Q: The target is a TlpA family protein disulfide reductase from Gammaproteobacteria: MNQLLRTVSYIFISYLIVISFSLQAYETAKPWQLKTQDGQLISLAQYKNKPVILHFWATWCPYCKKIQPTLVELQKKYQEQGVELISISFKEDEGTLPQDEINSRGYSFITAVMGEEVAELYDVRGTPTTFFINRKHEIIFKTSSSNKADPRLELALKEIIKI

The starting design is a 78-residue minibinder: MYIYVKSKNSKLLEGLVDALSAMGEDSVDTRFADKEDGFYILELEFELEDYLDALRERIENWVKDNGLEDKIEVEVER

Where do they meet?

A: The target's site includes Pro62, Tyr63, Lys65 and Lys66 in helical structure, and loop residues such as Trp60, Cys61, Lys91 to Asp93, Arg125 to Thr127, and Ser144. The binder faces it with its first helix and its second and third strands. All structures and binding effects here are computed, not measured. Each mutant is compared with the parent sequence, meaning the best design so far.

Q: Determine whether binding rises after p.Phe32Glu in the binder.

A: No, predicted binding stays flat. On the second strand, Phe32 lies against the target's Arg125, Gly126 and Ser144. Glutamate reaches only Ser144 but hydrogen-bonds to it, which may offset the lost packing.

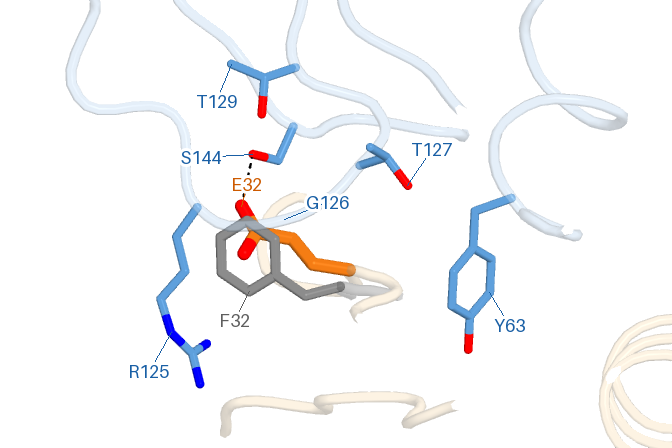
The p.Phe32Glu site, with the old side chain gray, the new one orange, and target residues including Arg125, Gly126 and Ser144 blue. Only one of the repeated predictions is pictured each time, with dashes for its possible hydrogen bonds; the text goes by what most predictions agree on, which may be fewer bonds.

Q: Characterise the effect of p.Tyr40Gln on binding.

A: Unfavorable: predicted binding suffers badly. Tyr40, on the third strand, rests against the target's Trp60 and hydrogen-bonds to its Asp93. The mutant cannot be placed reliably, so its contacts are unknown, but glutamine probably cannot replace both ring and hydroxyl.

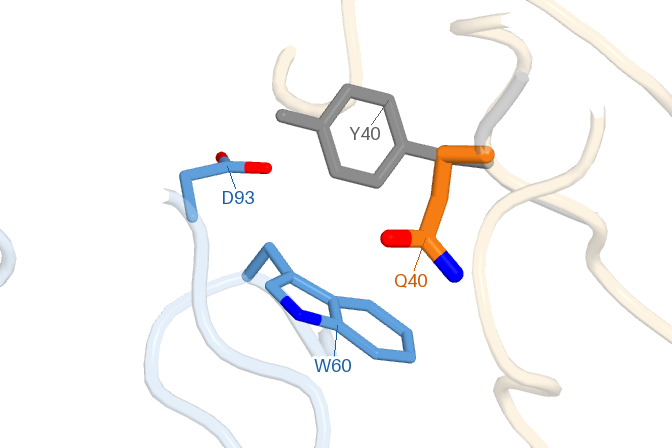
The p.Tyr40Gln mutant overlaid on the parent's pose, with target Trp60 and Asp93.

Q: What's the likely effect of p.Ala33Trp?

A: Likely a large loss in modelled binding. Ala33, on the second strand, nestles against target Trp60 and Cys61 and pairs backbone to backbone with Thr127. Tryptophan keeps these contacts and reaches target Pro62 and Tyr63, but binder Leu42 loses Pro62 and binder Leu44 loses Tyr63. The bulky ring seems to displace its neighbors.

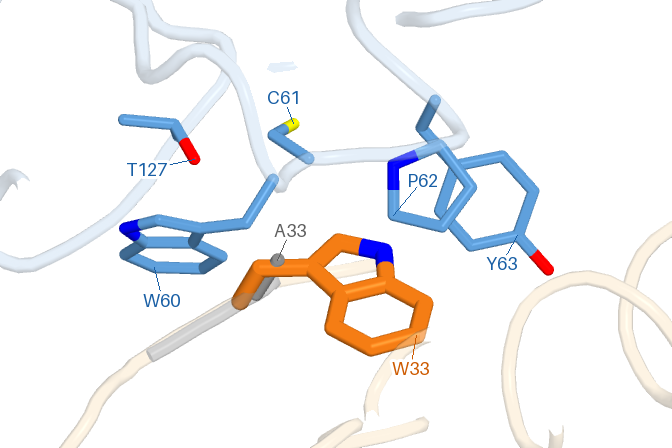
The p.Ala33Trp site, with target Trp60 to Tyr63 and Thr127.

Q: Should I expect p.Tyr51Asp to boost binding?

A: Yes, a boost is predicted, and the mutation enters the parent sequence. Position 51 is on the binder's second helix, where neither residue makes lasting contact with the target, so the contacts do not explain the gain.

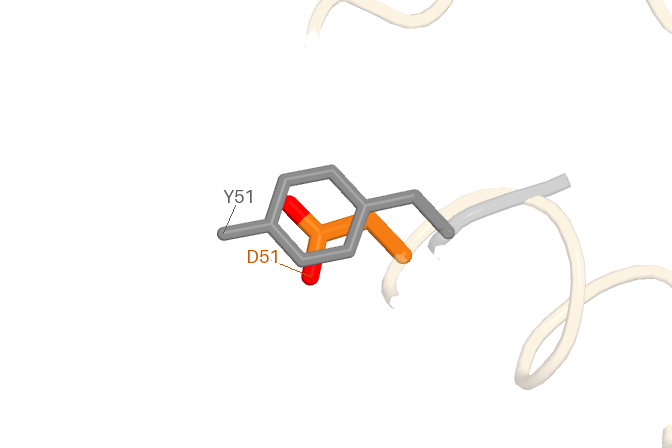
The p.Tyr51Asp site, with no target residue near enough to draw.

Q: Determine whether binding rises after p.Asp29Glu.

A: No, it stays flat in the prediction. The second strand's Asp29 forms a salt bridge with target Arg152 that the longer glutamate does not keep, and binder Val17 slips off target Lys66. Neither contact appears essential.

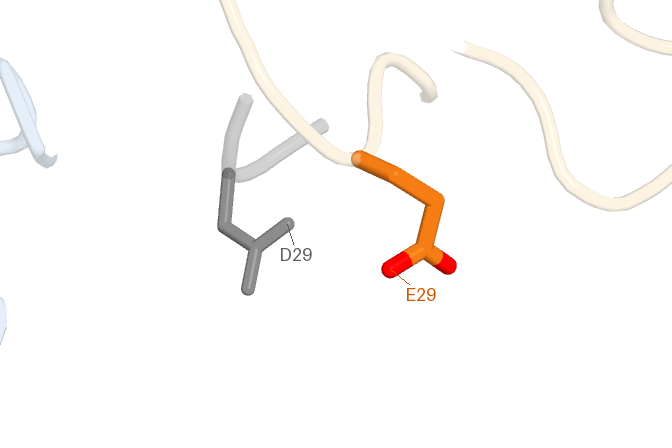
The p.Asp29Glu site, with the parent binder overlaid on the mutant's pose.

Q: Characterise the effect of p.Leu42Trp on binding.

A: Unfavorable: computed binding drops sharply. Leu42, on the third strand, sits against the target's Pro62 and Tyr63. Tryptophan may be too large for that space, though the mutant gives no trustworthy pose to confirm this.

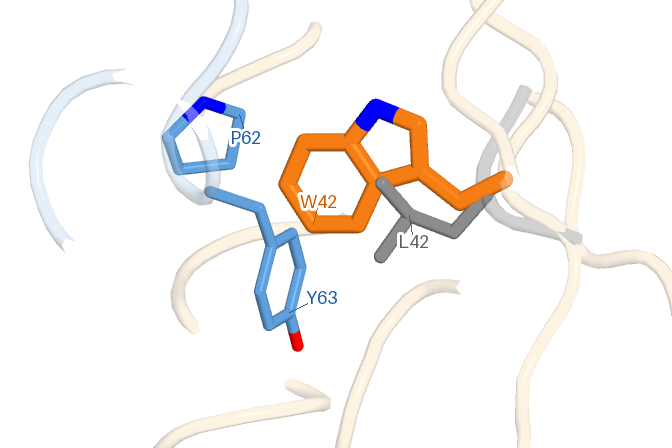
The p.Leu42Trp site, with target Pro62 and Tyr63.

Q: What's the likely effect of p.Asp34Glu together with p.Lys35Tyr?

A: A large loss in binding is predicted. On the second strand, the acid at 34 switches its salt bridge from target Lys91 to Arg125. Binder Lys35 lies along target Trp60, hydrogen-bonds to the backbone of Lys91 and Glu92, and pairs with Asp93. Tyrosine keeps Trp60 and makes a backbone hydrogen bond to Lys91, but has no charge for Asp93. Binder Val17 and Ala33 also lose target Lys66 and Trp60, respectively. The missing positive charge is a plausible cause, but the mutations' effects cannot be separated.

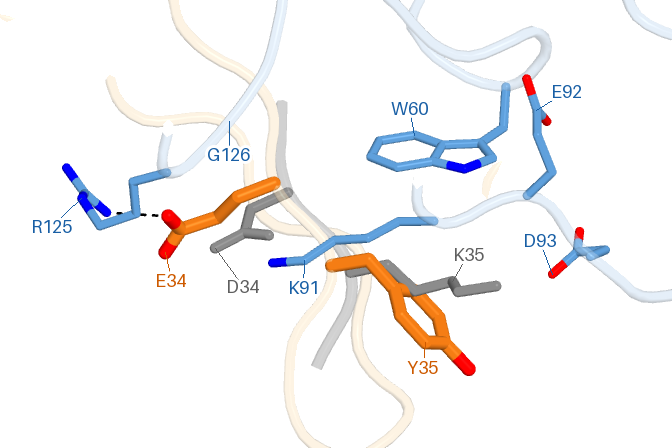
The p.Asp34Glu and p.Lys35Tyr sites, with target Trp60, Lys91, Asp93 and Arg125.

Q: Should I expect p.Ala33Leu to boost binding?

A: No, expect a steep decline. Leucine keeps alanine's contacts and adds target Pro62, yet binder Leu42 and Leu44 again lose Pro62 and Tyr63, and binder Lys35 loses its hydrogen bond to target Lys91. As with tryptophan, extra bulk here apparently disturbs the surrounding fit.

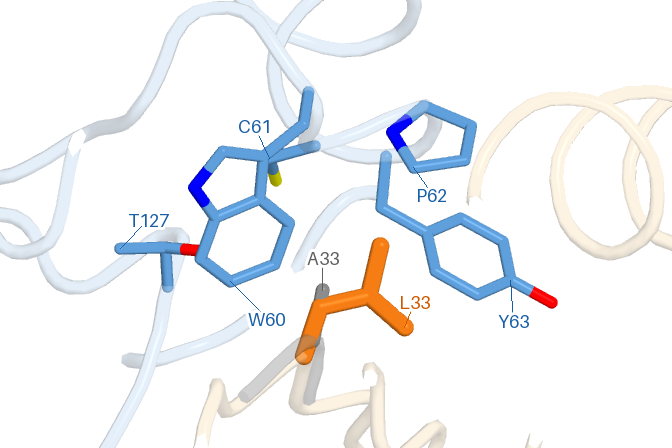
The p.Ala33Leu site, with target Trp60 to Tyr63 and Thr127.

Q: Determine whether binding rises after p.Phe32Thr.

A: Yes, predicted binding rises, and the mutation is carried forward. In the parent sequence, Phe32 leans only on target Gly126, whereas threonine fits against Thr127 and Ser144. Its small, branched side chain suits a strand and may sit more snugly here than phenylalanine or glutamate.

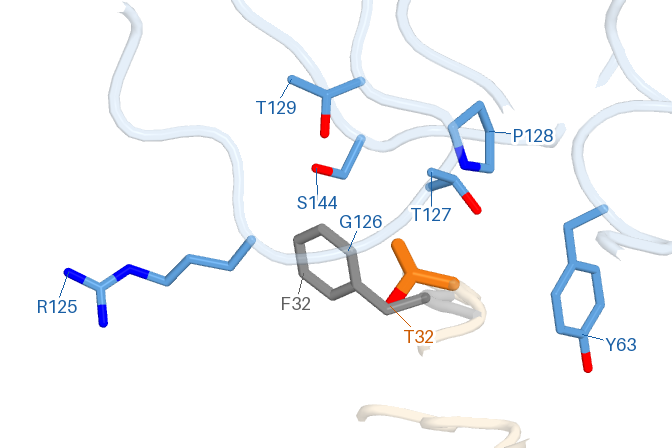
The p.Phe32Thr site, with target Gly126, Thr127 and Ser144.

Q: Characterise the effect of p.Ser21Glu with p.Arg58Lys.

A: Neutral: modelled binding is essentially unaltered. On the first helix, Ser21 hydrogen-bonds to target Lys66. Glutamate instead lies against that lysine and forms a salt bridge, and binder Asp18 gains one to it too. Position 58, on the second helix, has no persistent target contact either way.

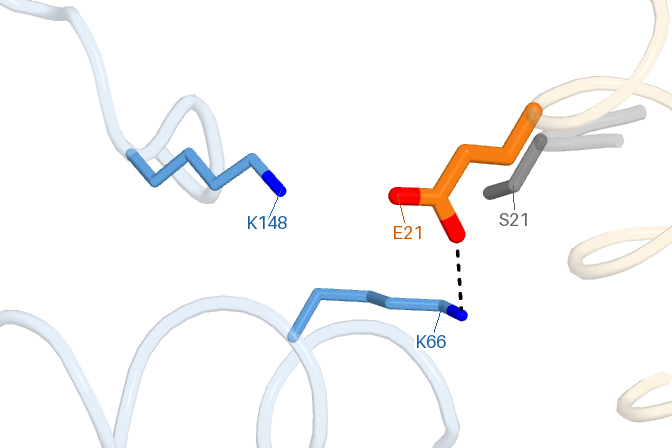
The p.Ser21Glu site, with target Lys66 and Lys148.

Q: What's the likely effect of p.Ser21Glu alone?

A: Likely no real change, by the prediction. Binder Glu21 and Asp18 again pair with target Lys66 in place of serine's hydrogen bond. Charged groups must shed water to pair, which may cancel the benefit.

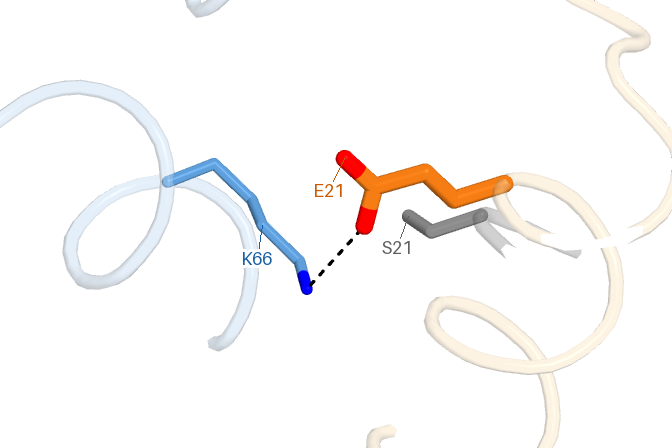
The p.Ser21Glu site, with target Lys66.

Q: Should I expect p.Arg31Pro to boost binding?

A: No, expect no change. Arg31, on the second strand, rests on target Tyr63 and makes a backbone hydrogen bond to Ser146. Proline, which lacks a backbone NH, loses that bond but still meets the ring, suggesting the bond is dispensable.

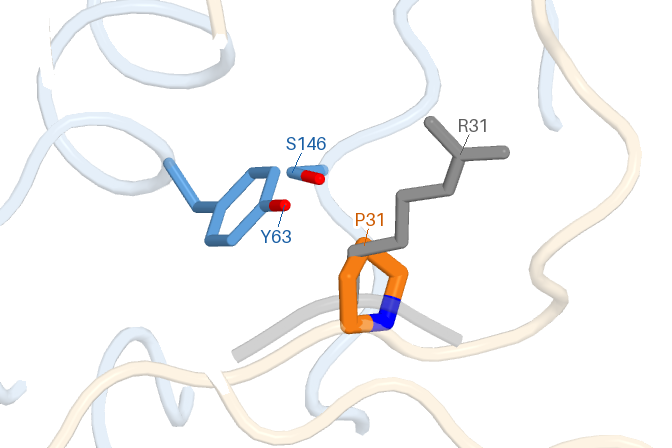
The p.Arg31Pro site, with target Tyr63 and Ser146.

Q: Determine whether binding rises after p.Leu42Phe.

A: No, predicted binding falls a long way. Leucine touches target Pro62 and Tyr63, while phenylalanine shifts to Trp60 and Pro62. Binder Ala33 picks up target Tyr63, but binder Val17 and Leu44 lose it, and Ser21 loses its bond to target Lys66. Together with the tryptophan result, this suggests an aromatic ring is a poor fit here.

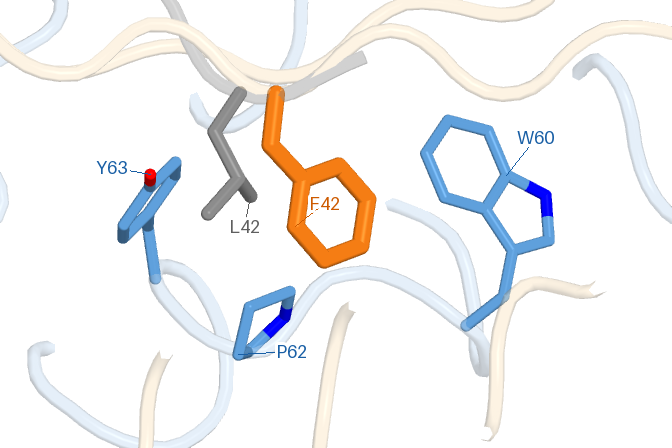
The p.Leu42Phe site, with target Trp60, Pro62 and Tyr63.

Q: Characterise the effect of p.Thr30Glu on binding.

A: Neutral: computed binding is about the same. Thr30, on the second strand, only grazes target Ser144. Glutamate presses against that serine, hydrogen-bonds to its backbone and forms a salt bridge with target Arg152. The cost of immobilizing a flexible side chain may offset these additions.

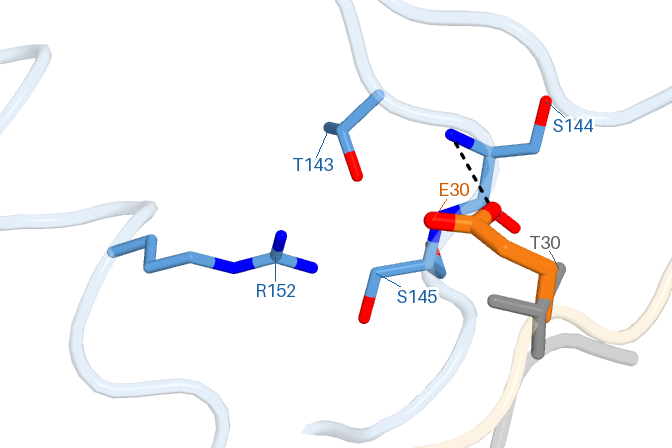
The p.Thr30Glu site, with target Ser144 and Arg152.

Q: What's the likely effect of p.Val28Ala with p.Thr30Ile?

A: Likely no real change in predicted binding. Val28, in a binder loop, brushes target Asn147, and alanine gives up that touch. Isoleucine at 30 skims target Ser144 just as threonine does, so little changes at the interface.

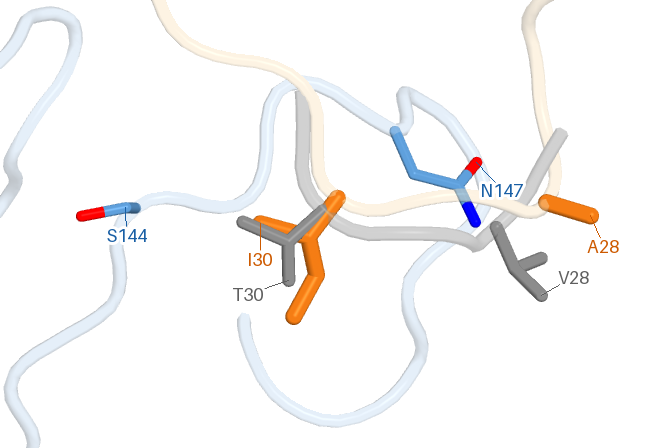
The p.Val28Ala and p.Thr30Ile sites, with target Ser144 and Asn147.

Q: Should I expect p.Ser27Glu to boost binding?

A: No, expect it to stay level. In the same loop, Ser27 hardly reaches target Asn147. Glutamate makes a backbone hydrogen bond to it, which apparently adds little.

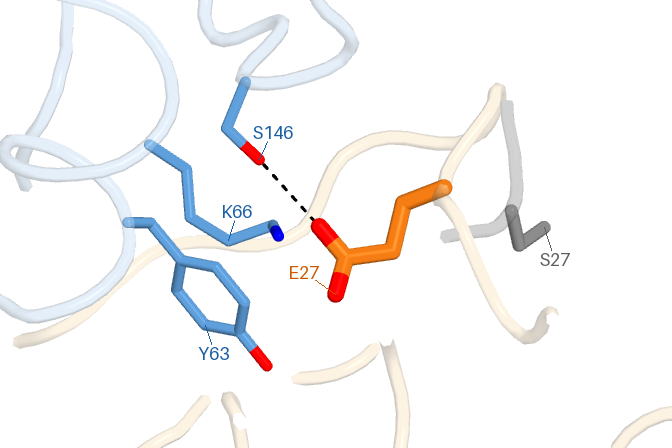
The p.Ser27Glu site, with target Tyr63, Lys66 and Ser146.

Q: Determine whether binding rises after p.Ser21Glu with p.Val28Ala.

A: Yes, it rises in the prediction, and both join the parent sequence. Binder Glu21 and Asp18 form salt bridges with target Lys66, replacing serine's hydrogen bond, while Ala28 loses the faint contact with target Asn147. Yet p.Ser21Glu is neutral alone, as is p.Val28Ala alongside p.Thr30Ile. The gain belongs to the pair, and the contacts do not show why.

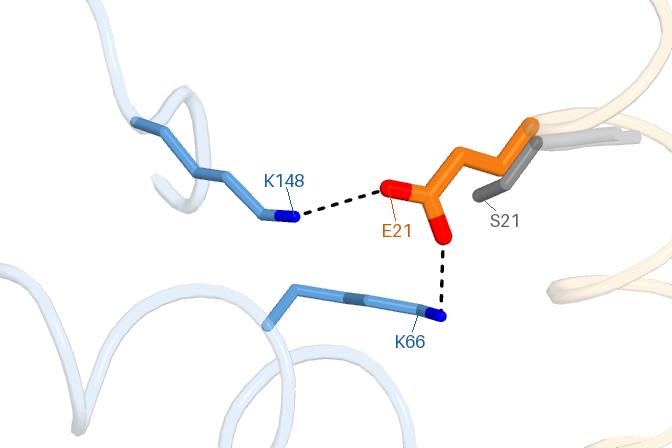
The p.Ser21Glu site in this double mutant, with target Lys66 and Lys148.

Q: Characterise the effect of p.Thr30Ile with p.Arg31Lys.

A: Neutral: predicted binding holds steady. Binder position 30 still only grazes target Ser144, and lysine at 31 rests on target Tyr63 as arginine does, probably because both have a long hydrocarbon stem.

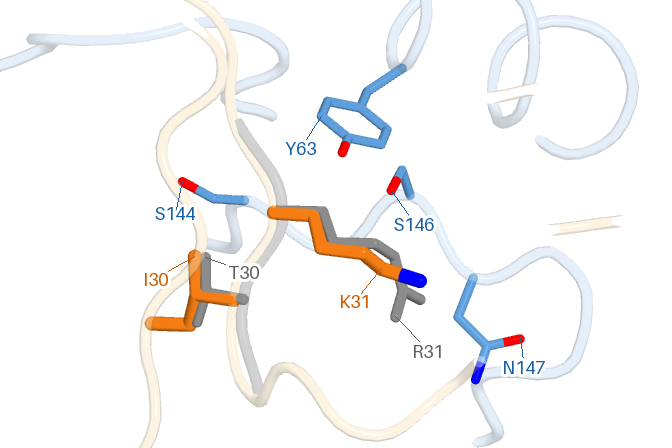
The p.Thr30Ile and p.Arg31Lys sites, with target Tyr63 and Ser144.

Q: Which design comes out best overall?

A: The one carrying p.Ser21Glu, p.Val28Ala, p.Phe32Thr and p.Tyr51Asp: MYIYVKSKNSKLLEGLVDALEAMGEDSADTRTADKEDGFYILELEFELEDDLDALRERIENWVKDNGLEDKIEVEVER

It is predicted to bind far better than the start, and its interface is modelled with confidence.

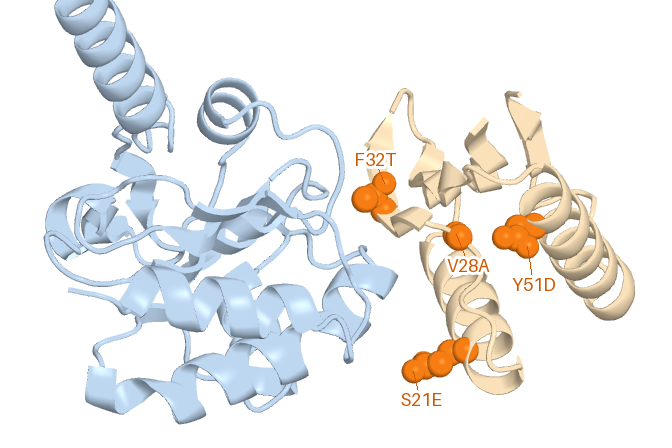
The final complex, with the target pale blue, the binder pale orange, and side chains that differ from the start as orange spheres.

Q: What does this target want from a binder?

A: The predictions favor a close fit around the target's Trp60 to Tyr63. On the binder, that means a small alanine at 33, its backbone paired with target Thr127; leucine at 42 against target Pro62 and Tyr63; and tyrosine at 40, joining target Trp60 and Asp93. Binder Asp34 and Lys35 complement target Lys91, Arg125 and Asp93, and look worth keeping, though they are only changed together. Binder Glu14, Val17, Glu43 and Leu44 add salt bridges or packing, but no mutant tests them.

The predictions also favor threonine at 32, aspartate at 51 for no evident interface reason, and glutamate at 21, facing target Lys66, when alanine is at 28. Positions 27, 29, 30 and 31 tolerate the substitutions tried without benefit. The changes to avoid are bulk at 33, aromatic rings at 42, glutamine at 40, and glutamate at 34 combined with tyrosine at 35. A larger side chain that gains contacts while costing its neighbors theirs is predicted to be a poor trade here.